A methionine in a surface loop anchors the site on this target, an archaeal thioredoxin-like fold domain-containing protein. An arginine follows it in the chain, and a second loop nearby presents an isoleucine and a cysteine before running into a helix.

Target sequence: MKIEVLVIGCAKCKRLERNIEQALQELGMEEEIERIEDIEEIKKRGTMRVPILYINGEMKAVGMVPSVEDIKAMLTSASG

The binder is a nanobody with this starting sequence: EVQLVESGGGLVKPGGSLRLSCAASGFTLDGSNSFWFRQAPGKEREFVSAIFSYGGTKYADSVKGRFTISRDNAKNSLYLQMNSLRAEDTAVYYCVTVAYGPYSSYEYWGQGTLVTVSS

Folding the sequences together gives this model.
């Protein structure tokens, strides 16, 4: 499983990272979160609407912070 | 109707200065993340500067120390002060803003303003 976050150090970005870490902890999953912080790399993905969450290359959230429960559902679906 | 309108571009000699403005209408810049991007002829669009909702800023290495981004929330405007201009700064400059709602975000781009740095 590959978890990527596109972040630029904003408050929503930090909250997304915290929610993902909490979701992983609550599910007992040991996954690494890859941070993409370079604005040029973020732009290459086609938008500046950070934070952005990808799971296995699929865009799961754009410019918003899903709840811990929503993220747990996303991670569970990806693990199947 | 949402608009971002850039102004202040023009022809300037190397070593000169220009101040770009971007007036926003239809939404409030306060609480948004705003950027300047530029595109030189035959090149890909590149990052120049950002100002975040909390007031923090970021600059491309090529413009650090020469360019300053700022935001005036009372005038709903974004600015780019460009000093010590060089020929490689020649480009169309774009004002970009990402505004946030509770369940959404919106990315707005201006039409661009041309800056030409030439002897």
């Amino acid at each position: 499983m590959k978890i990527e976050v596109l972040v630029i150090g904003c408050a929503k970005c930090k909250r997304l990272e915290r929610n993902i870490e909490q979701a992983l902890q609550e599910l007992g999953m040991e996954e690494e979160i890859e941070r993409i912080e370079d604005i040029e790399e973020i732009k290459k993905r086609g938008t500046m609407r950070v934070p952005i969450l990808y799971i296995n290359g699929e865009m799961k959230a754009v410019g918003m912070v899903p709840s811990v429960e929503d993220i747990k559902a996303m991670l569970t679906s990806a693990s199947g | 109707e949402v608009q971002l309108v850039e102004s202040g571009g023009g022809l300037v000699k190397p070593g000169g200065s220009l101040r770009l403005s971007c007036a926003a209408s239809g939404f409030t810049l306060d609480g948004s993340n705003s950027f300047w991007f530029r595109q030189a002829p035959g090149k890909e669009r590149e990052f120049v500067s950002a100002i975040f909702s909390y007031g923090g800023t970021k600059y491309a290495d090529s413009v650090k120390g020469r360019f300053t981004i700022s935001r005036d929330n009372a005038k709903n405007s974004l600015y780019l002060q460009m000093n010590s201009l060089r020929a490689e700064d020649t480009a169309v400059y774009y004002c970009v803003t990402v505004a946030y709602g509770p369940y959404s975000s919106y990315e707005y781009w201006g039409q661009g303003t041309l800056v030409t740095v030439s002897s």

All structures and outcomes here are computed predictions, and none has been confirmed by experiment. Residues are numbered sequentially along each chain, not by an antibody scheme.

In the starting model, the binder's Phe35, Phe37, Val98 and Glu107 gather around that methionine, Met48. CDR3 lies along the target's Arg49, while CDR2 faces its Ile8 and Cys10. Each candidate is made from, and compared with, the parent sequence, meaning the best design up to that point.

## Candidate 1: Y54D

Tyr54 in CDR2 rests against the target's Cys10. Replacing it with aspartate is expected to help, and Y54D enters the parent sequence. Asp54 makes no lasting contact with the target, so the contacts do not explain the gain.

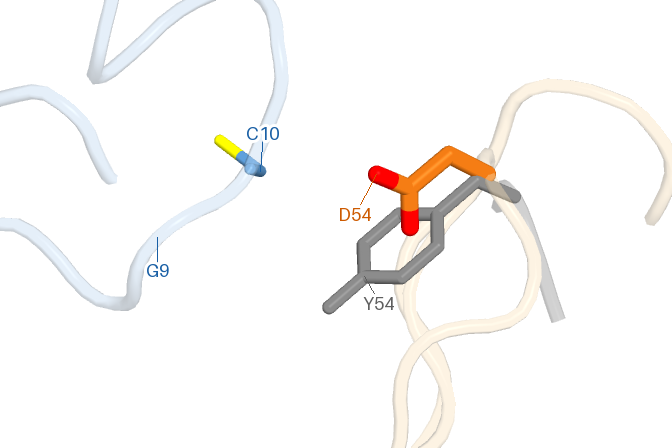
Y54D beside the target's Gly9 and Cys10, with the old side chain in gray, the new one in orange and target residues in blue. The close-ups each come from a single predicted structure, whose polar contacts are dashed; the description keeps to bonds found in a majority of the models.

## Candidate 2: F52L

This mutation puts leucine in place of CDR2's Phe52, which leans on the target's Ile8. It is expected to help greatly and is carried forward. Leu52 touches both Ile8 and Gly9 of the target, and the binder's Lys58 now reaches Ile8 too. A smaller hydrophobic side chain probably lets CDR2 settle more closely against this loop.

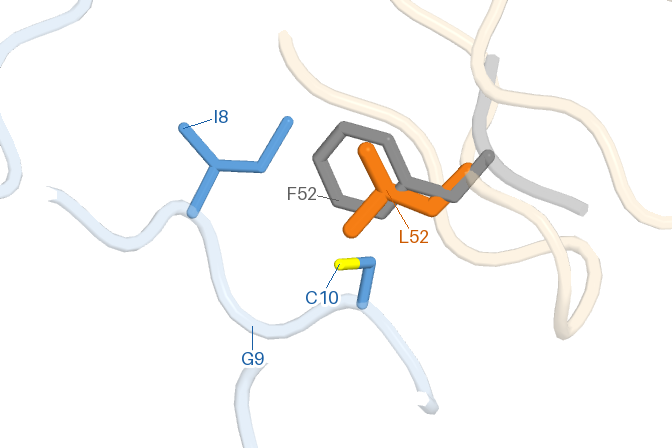
F52L with the target's Ile8, Gly9 and Cys10.

## Candidate 3: G31D

Gly31 in CDR1, which has no stable contact with the target, becomes aspartate. No real change is expected, and the parent sequence stands. Asp31 finds no partner either, although the binder's Lys58 gains a hydrogen bond to the backbone of the target's Ile8.

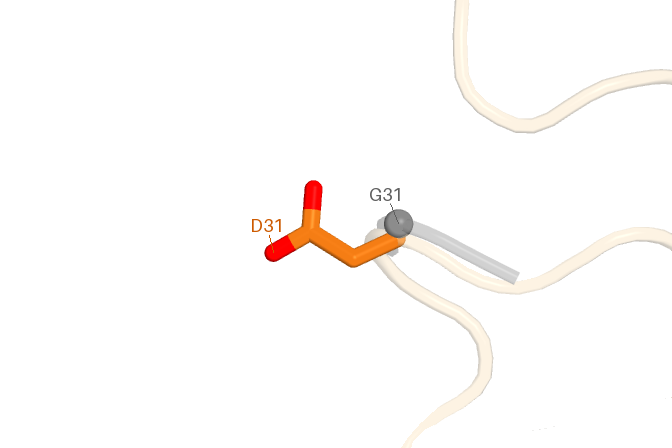
G31D, with no target residue near enough to be drawn.

## Candidate 4: S105R

Ser105 in CDR3 hydrogen bonds to the target's Arg49, partly through backbone, and to the backbone of its Gly63, against which it also sits. An arginine here is expected to hurt badly, so serine stays. The variant cannot be placed on the target with confidence, leaving its contacts unknown. Plausibly, a long, positive side chain both crowds this spot and repels Arg49.

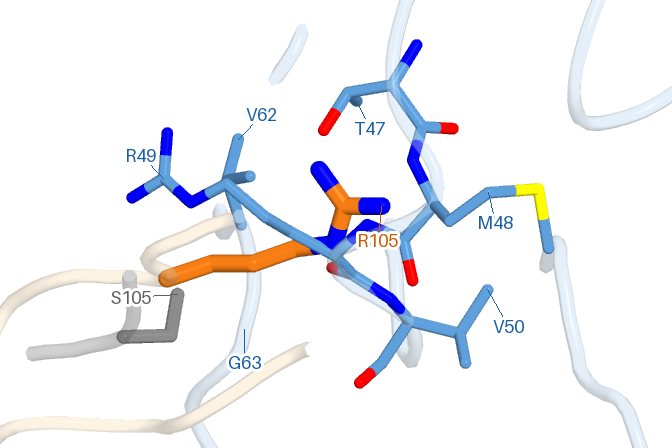
S105R laid onto the parent's pose, with target residues including Arg49, Val62 and Gly63.

## Candidate 5: V98E

Glutamate replaces Val98 of CDR3, which nestles against the target's Met48 and Arg49. The mutation is expected to hurt severely and is dropped. Glu98 still touches Arg49 but forms no salt bridge and loses Met48, while the binder's Tyr100 comes away from the target's Gly63. The likely cost is a charge placed where nonpolar packing is needed.

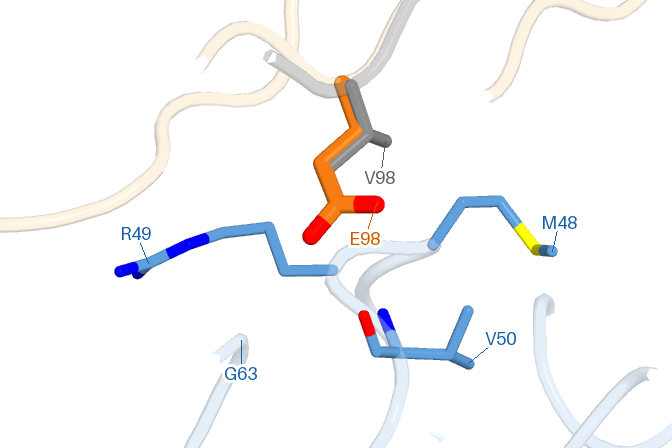
V98E among the target's Met48, Arg49, Val50 and Gly63.

## Candidate 6: N33Y

In the parent sequence, Asn33 of CDR1 lies against the target's Cys10. Tyrosine in its place is expected to hurt a great deal and is not kept. The ring reaches the target's Ile8, Cys10 and Val50, but the binder's Phe35 loses Ile8 and its Leu52 loses Gly9. The added bulk seems to make its own contacts at its neighbors' expense.

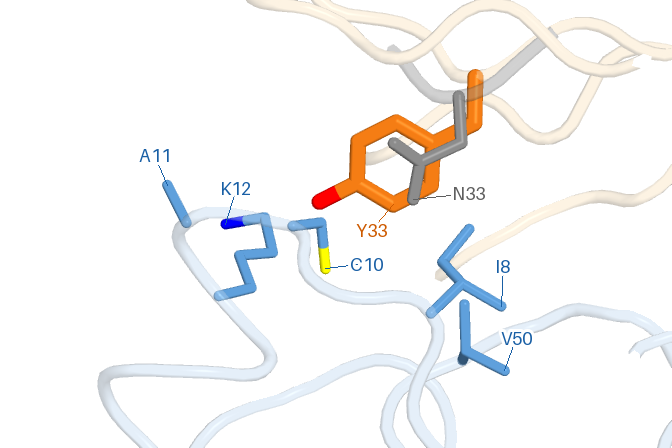
N33Y with target residues including Ile8, Cys10 and Val50.

## Candidate 7: S53I

Ser53 in CDR2 hydrogen bonds to the backbone of the target's Ala11. Changing it to isoleucine is expected to hurt, leaving the parent sequence as it is. Ile53 holds no steady contact, and the binder's Leu52 slips off the target's Gly9. A hydrocarbon side chain cannot supply the hydrogen bond, which probably accounts for the loss.

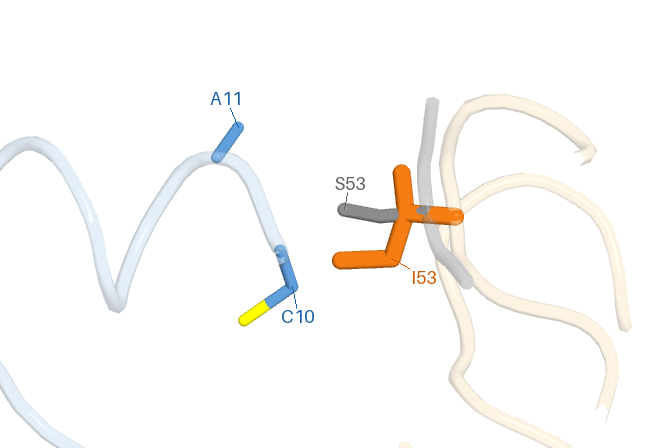
S53I next to the target's Cys10 and Ala11.

## Candidate 8: N33F

The binder's Asn33, in contact with the target's Cys10, now becomes phenylalanine. This is expected to hurt sharply, and asparagine remains. Phe33 meets the target's Ile8, Cys10 and Val50, and the binder's Leu52 again loses Gly9. New packing of the binder's Lys58 and Ser105 on the target's Ile39 and Arg49, respectively, does not compensate. The resemblance to N33Y suggests that the ring, with or without a hydroxyl, is the problem.

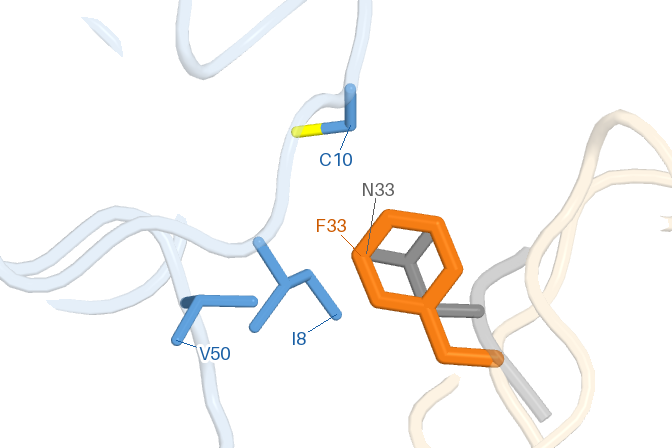
N33F with the target's Ile8, Cys10 and Val50.

## Candidate 9: S53D

Aspartate takes the place of the binder's Ser53, the hydrogen bond partner of the target's Ala11 backbone. The mutation is expected to help and joins the parent sequence. On the target, Asp53 packs against Cys10 and Ala11, hydrogen bonds to the backbone of Ala11 and Lys12, and forms a salt bridge with Lys12. The binder's Gly31 and Lys58 gain hydrogen bonds to Lys12 and the Ile8 backbone, respectively, though its Leu52 gives up Gly9.

The first turn of a helix exposes backbone NH groups and carries partial positive charge. A short carboxylate probably suits this spot because it can satisfy those groups and the lysine together.

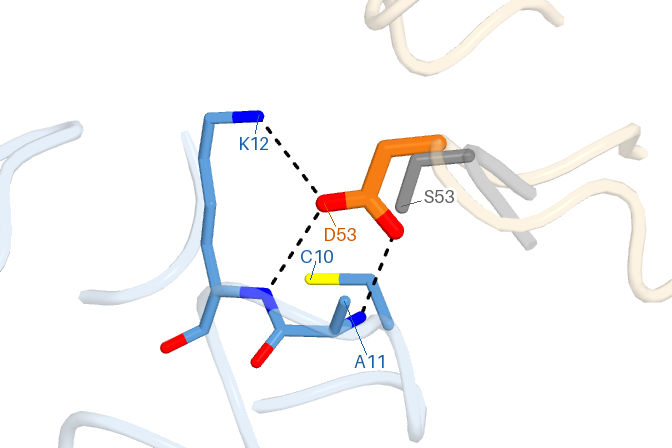
S53D beside the target's Cys10, Ala11 and Lys12.

## Candidate 10: Y100W

Tyr100 in CDR3 contacts the target's Lys12 and Gly63 and hydrogen bonds to the backbone of its Val50. A swap to tryptophan is expected to hurt and is set aside. Trp100 keeps the packing and adds the target's Pro51 and Met64, but the bond to Val50 disappears. In CDR1, Gly31 loses the target's Lys12 and Asn33 loses Cys10. Extra surface apparently cannot replace the fit of the tyrosine.

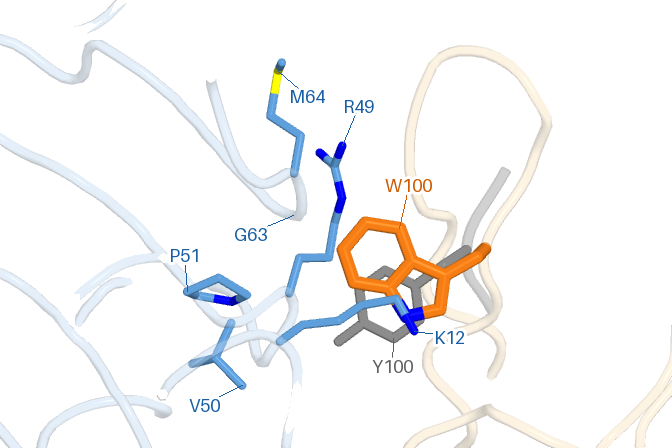
Y100W with target residues including Lys12, Val50, Pro51, Gly63 and Met64.

## Candidate 11: S104T

Ser104 of CDR3 only grazes the target's Gly63. Threonine here is expected to make little difference and is not adopted. Thr104 does hydrogen bond to the target's Arg49, but at the rim of an interface such a bond may be worth little more than one to water.

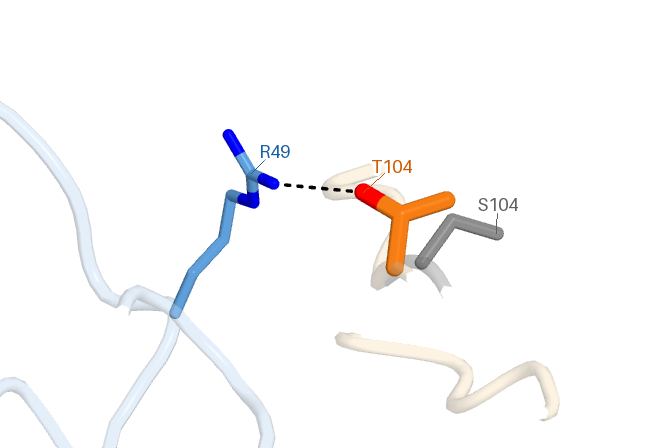
S104T near the target's Arg49.

## Candidate 12: Y100G

Glycine removes the side chain of the binder's Tyr100, which engages the target's Lys12, Val50 and Gly63. That is expected to hurt, so tyrosine is retained. Gly100 has no persistent contact, and the binder also loses the Gly31 hydrogen bond and Asp53 salt bridge to Lys12, along with Asn33's contact with the target's Cys10. The ring may help hold Lys12 in place for its other partners.

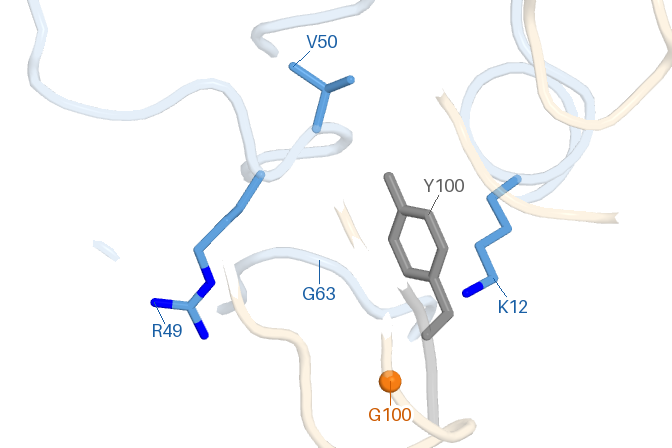
Y100G with the target's Lys12, Arg49, Val50 and Gly63.

## Candidate 13: G31D

Aspartate again replaces the binder's Gly31, whose backbone now hydrogen bonds to the target's Lys12. It is expected neither to help nor to hurt, and glycine stays. Asp31 keeps that bond and adds a salt bridge to Lys12, perhaps of little value because the binder's Asp53 already pairs with that charge.

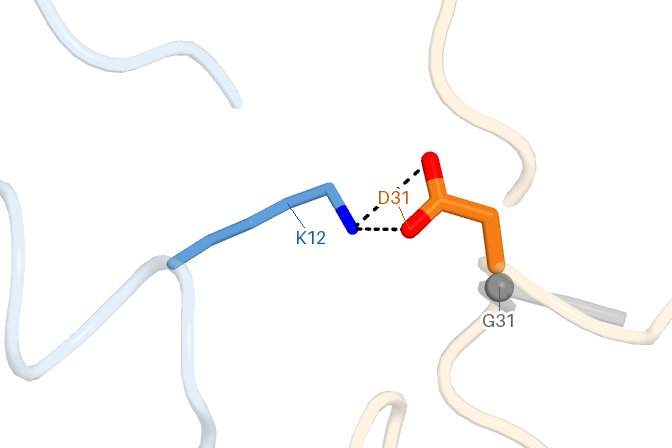
G31D beside the target's Lys12.

## Candidate 14: Y106H

Tyr106 in CDR3, which just brushes the target's Arg49, becomes histidine. The expected effect is neutral, and the parent sequence is unchanged. His106 touches Arg49 just as lightly, suggesting that neither ring contributes much to the interface.

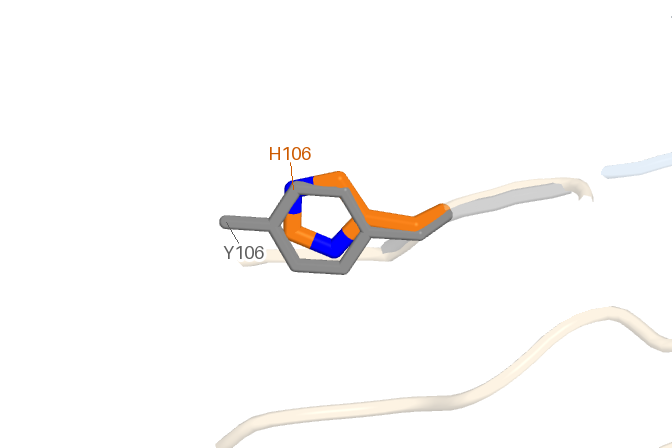
Y106H, with no target residue close enough to appear.

## Candidate 15: S104E

This candidate puts glutamate at the binder's Ser104, on the fringe of the target's Gly63. Predicted binding stays about level, so the mutation is left behind. Glu104 makes only glancing contact with the target's Arg49, presumably too loose for the opposite charges to matter.

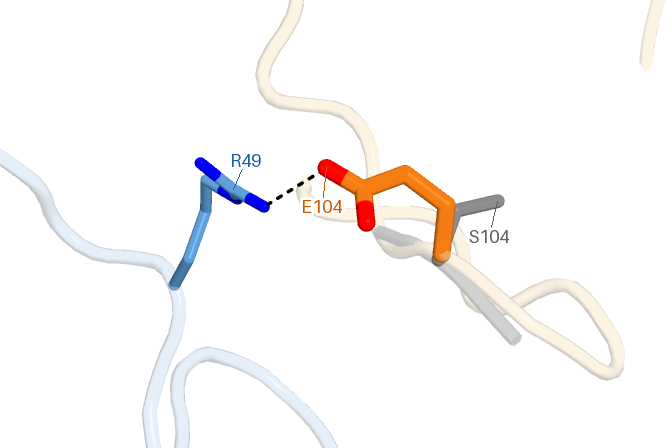
S104E near the target's Arg49.

## Candidate 16: N33D

The binder's Asn33, resting on the target's Cys10, is exchanged for aspartate, which is similar in size but charged. The exchange is expected to hurt and is discarded. Asp33 only skims the target's Ile8, Cys10 and Val50. These largely nonpolar surroundings seem to disfavor a negative charge as well as a bulky ring.

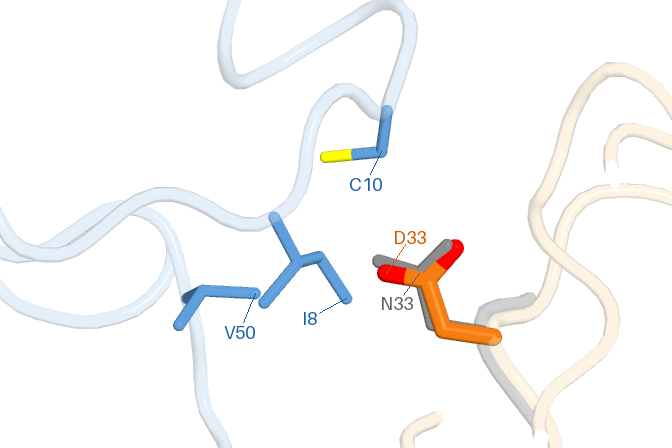
N33D with the target's Ile8, Cys10 and Val50.

## Candidate 17: D53Y

Tyrosine replaces the binder's Asp53, which touches the target's Cys10 and bonds to its Ala11 and Lys12. This is expected to hurt heavily, and aspartate is kept. Tyr53 merely lies against Ala11, without hydrogen bonds or a salt bridge, and CDR1's Gly31 and Asn33 lose their contacts. As with isoleucine, the likely fault is a larger side chain that cannot bond to the start of the helix.

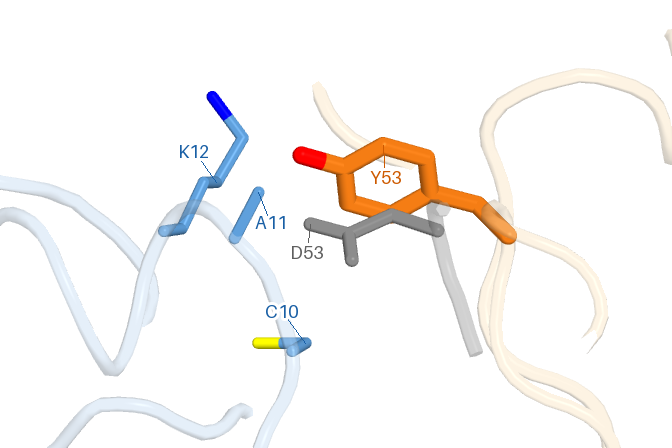
D53Y beside the target's Cys10, Ala11 and Lys12.

## Candidate 18: S104K

The binder's Ser104, in faint contact with the target's Gly63, changes to lysine. No appreciable effect is expected, and serine remains. Lys104 has no consistent partner on the target. Since neutral, acidic and basic residues fare alike, this position probably faces mostly solvent.

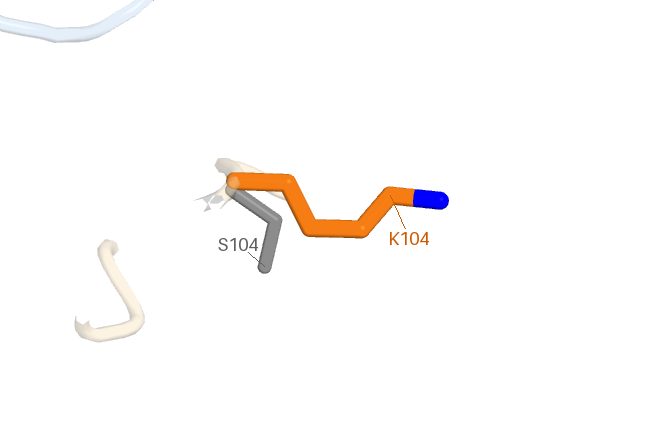
S104K, with no target residue within drawing range.

## Candidate 19: V98I

Isoleucine adds a carbon to the binder's Val98, which sits against the target's Met48 and Arg49. It is expected to do about as well as valine, so the parent sequence holds. Ile98 preserves both contacts, and the binder's Ser105 gains a hydrogen bond to the backbone of the target's Val62. Taken with V98E, this suggests that nonpolar character matters more here than exact size.

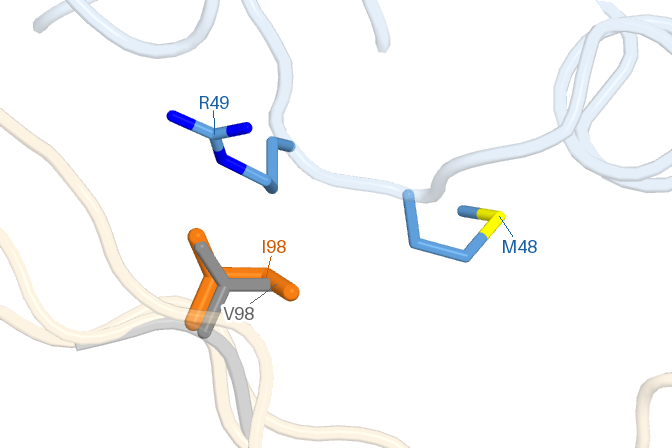
V98I against the target's Met48 and Arg49.

## What the target asks of a binder

The best design overall is candidate 9, carrying F52L+S53D+Y54D. Together these mutations are expected to help greatly relative to the start.

Final sequence: EVQLVESGGGLVKPGGSLRLSCAASGFTLDGSNSFWFRQAPGKEREFVSAILDDGGTKYADSVKGRFTISRDNAKNSLYLQMNSLRAEDTAVYYCVTVAYGPYSSYEYWGQGTLVTVSS

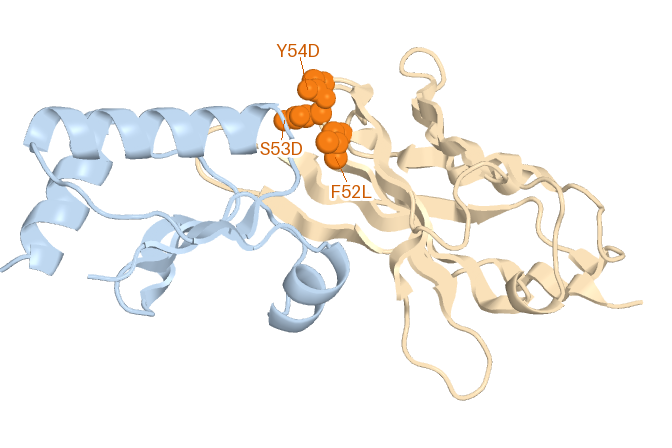
The final complex, with the target in pale blue, the binder in pale orange and the side chains that differ from the start as orange spheres.

The predictions favor compact residues against the target's loop from Ile8 to Cys10: leucine over phenylalanine at binder position 52, and a neutral asparagine at 33. Where the target's helix begins, at Ala11 and Lys12, they favor a short hydrogen bond acceptor at binder position 53, with aspartate the best of those tried. Aspartate is also preferred to tyrosine at 54, for no evident reason.

Along the target's Met48 and Arg49, the predictions favor a branched hydrophobic residue at binder position 98 and a small, polar serine at 105. Tyrosine at 100 combines packing with a hydrogen bond to the target's Val50 backbone. The binder's Phe35, Phe37, Phe47, Lys58 and Glu107 also support the confidently modelled final interface, though no candidate varies them.

The changes to avoid in the binder are aromatic rings or a negative charge at 33, bulky residues at 53, glutamate at 98, tryptophan or glycine at 100, and arginine at 105. Positions 31, 104 and 106 tolerate the substitutions tried but offer no predicted gain.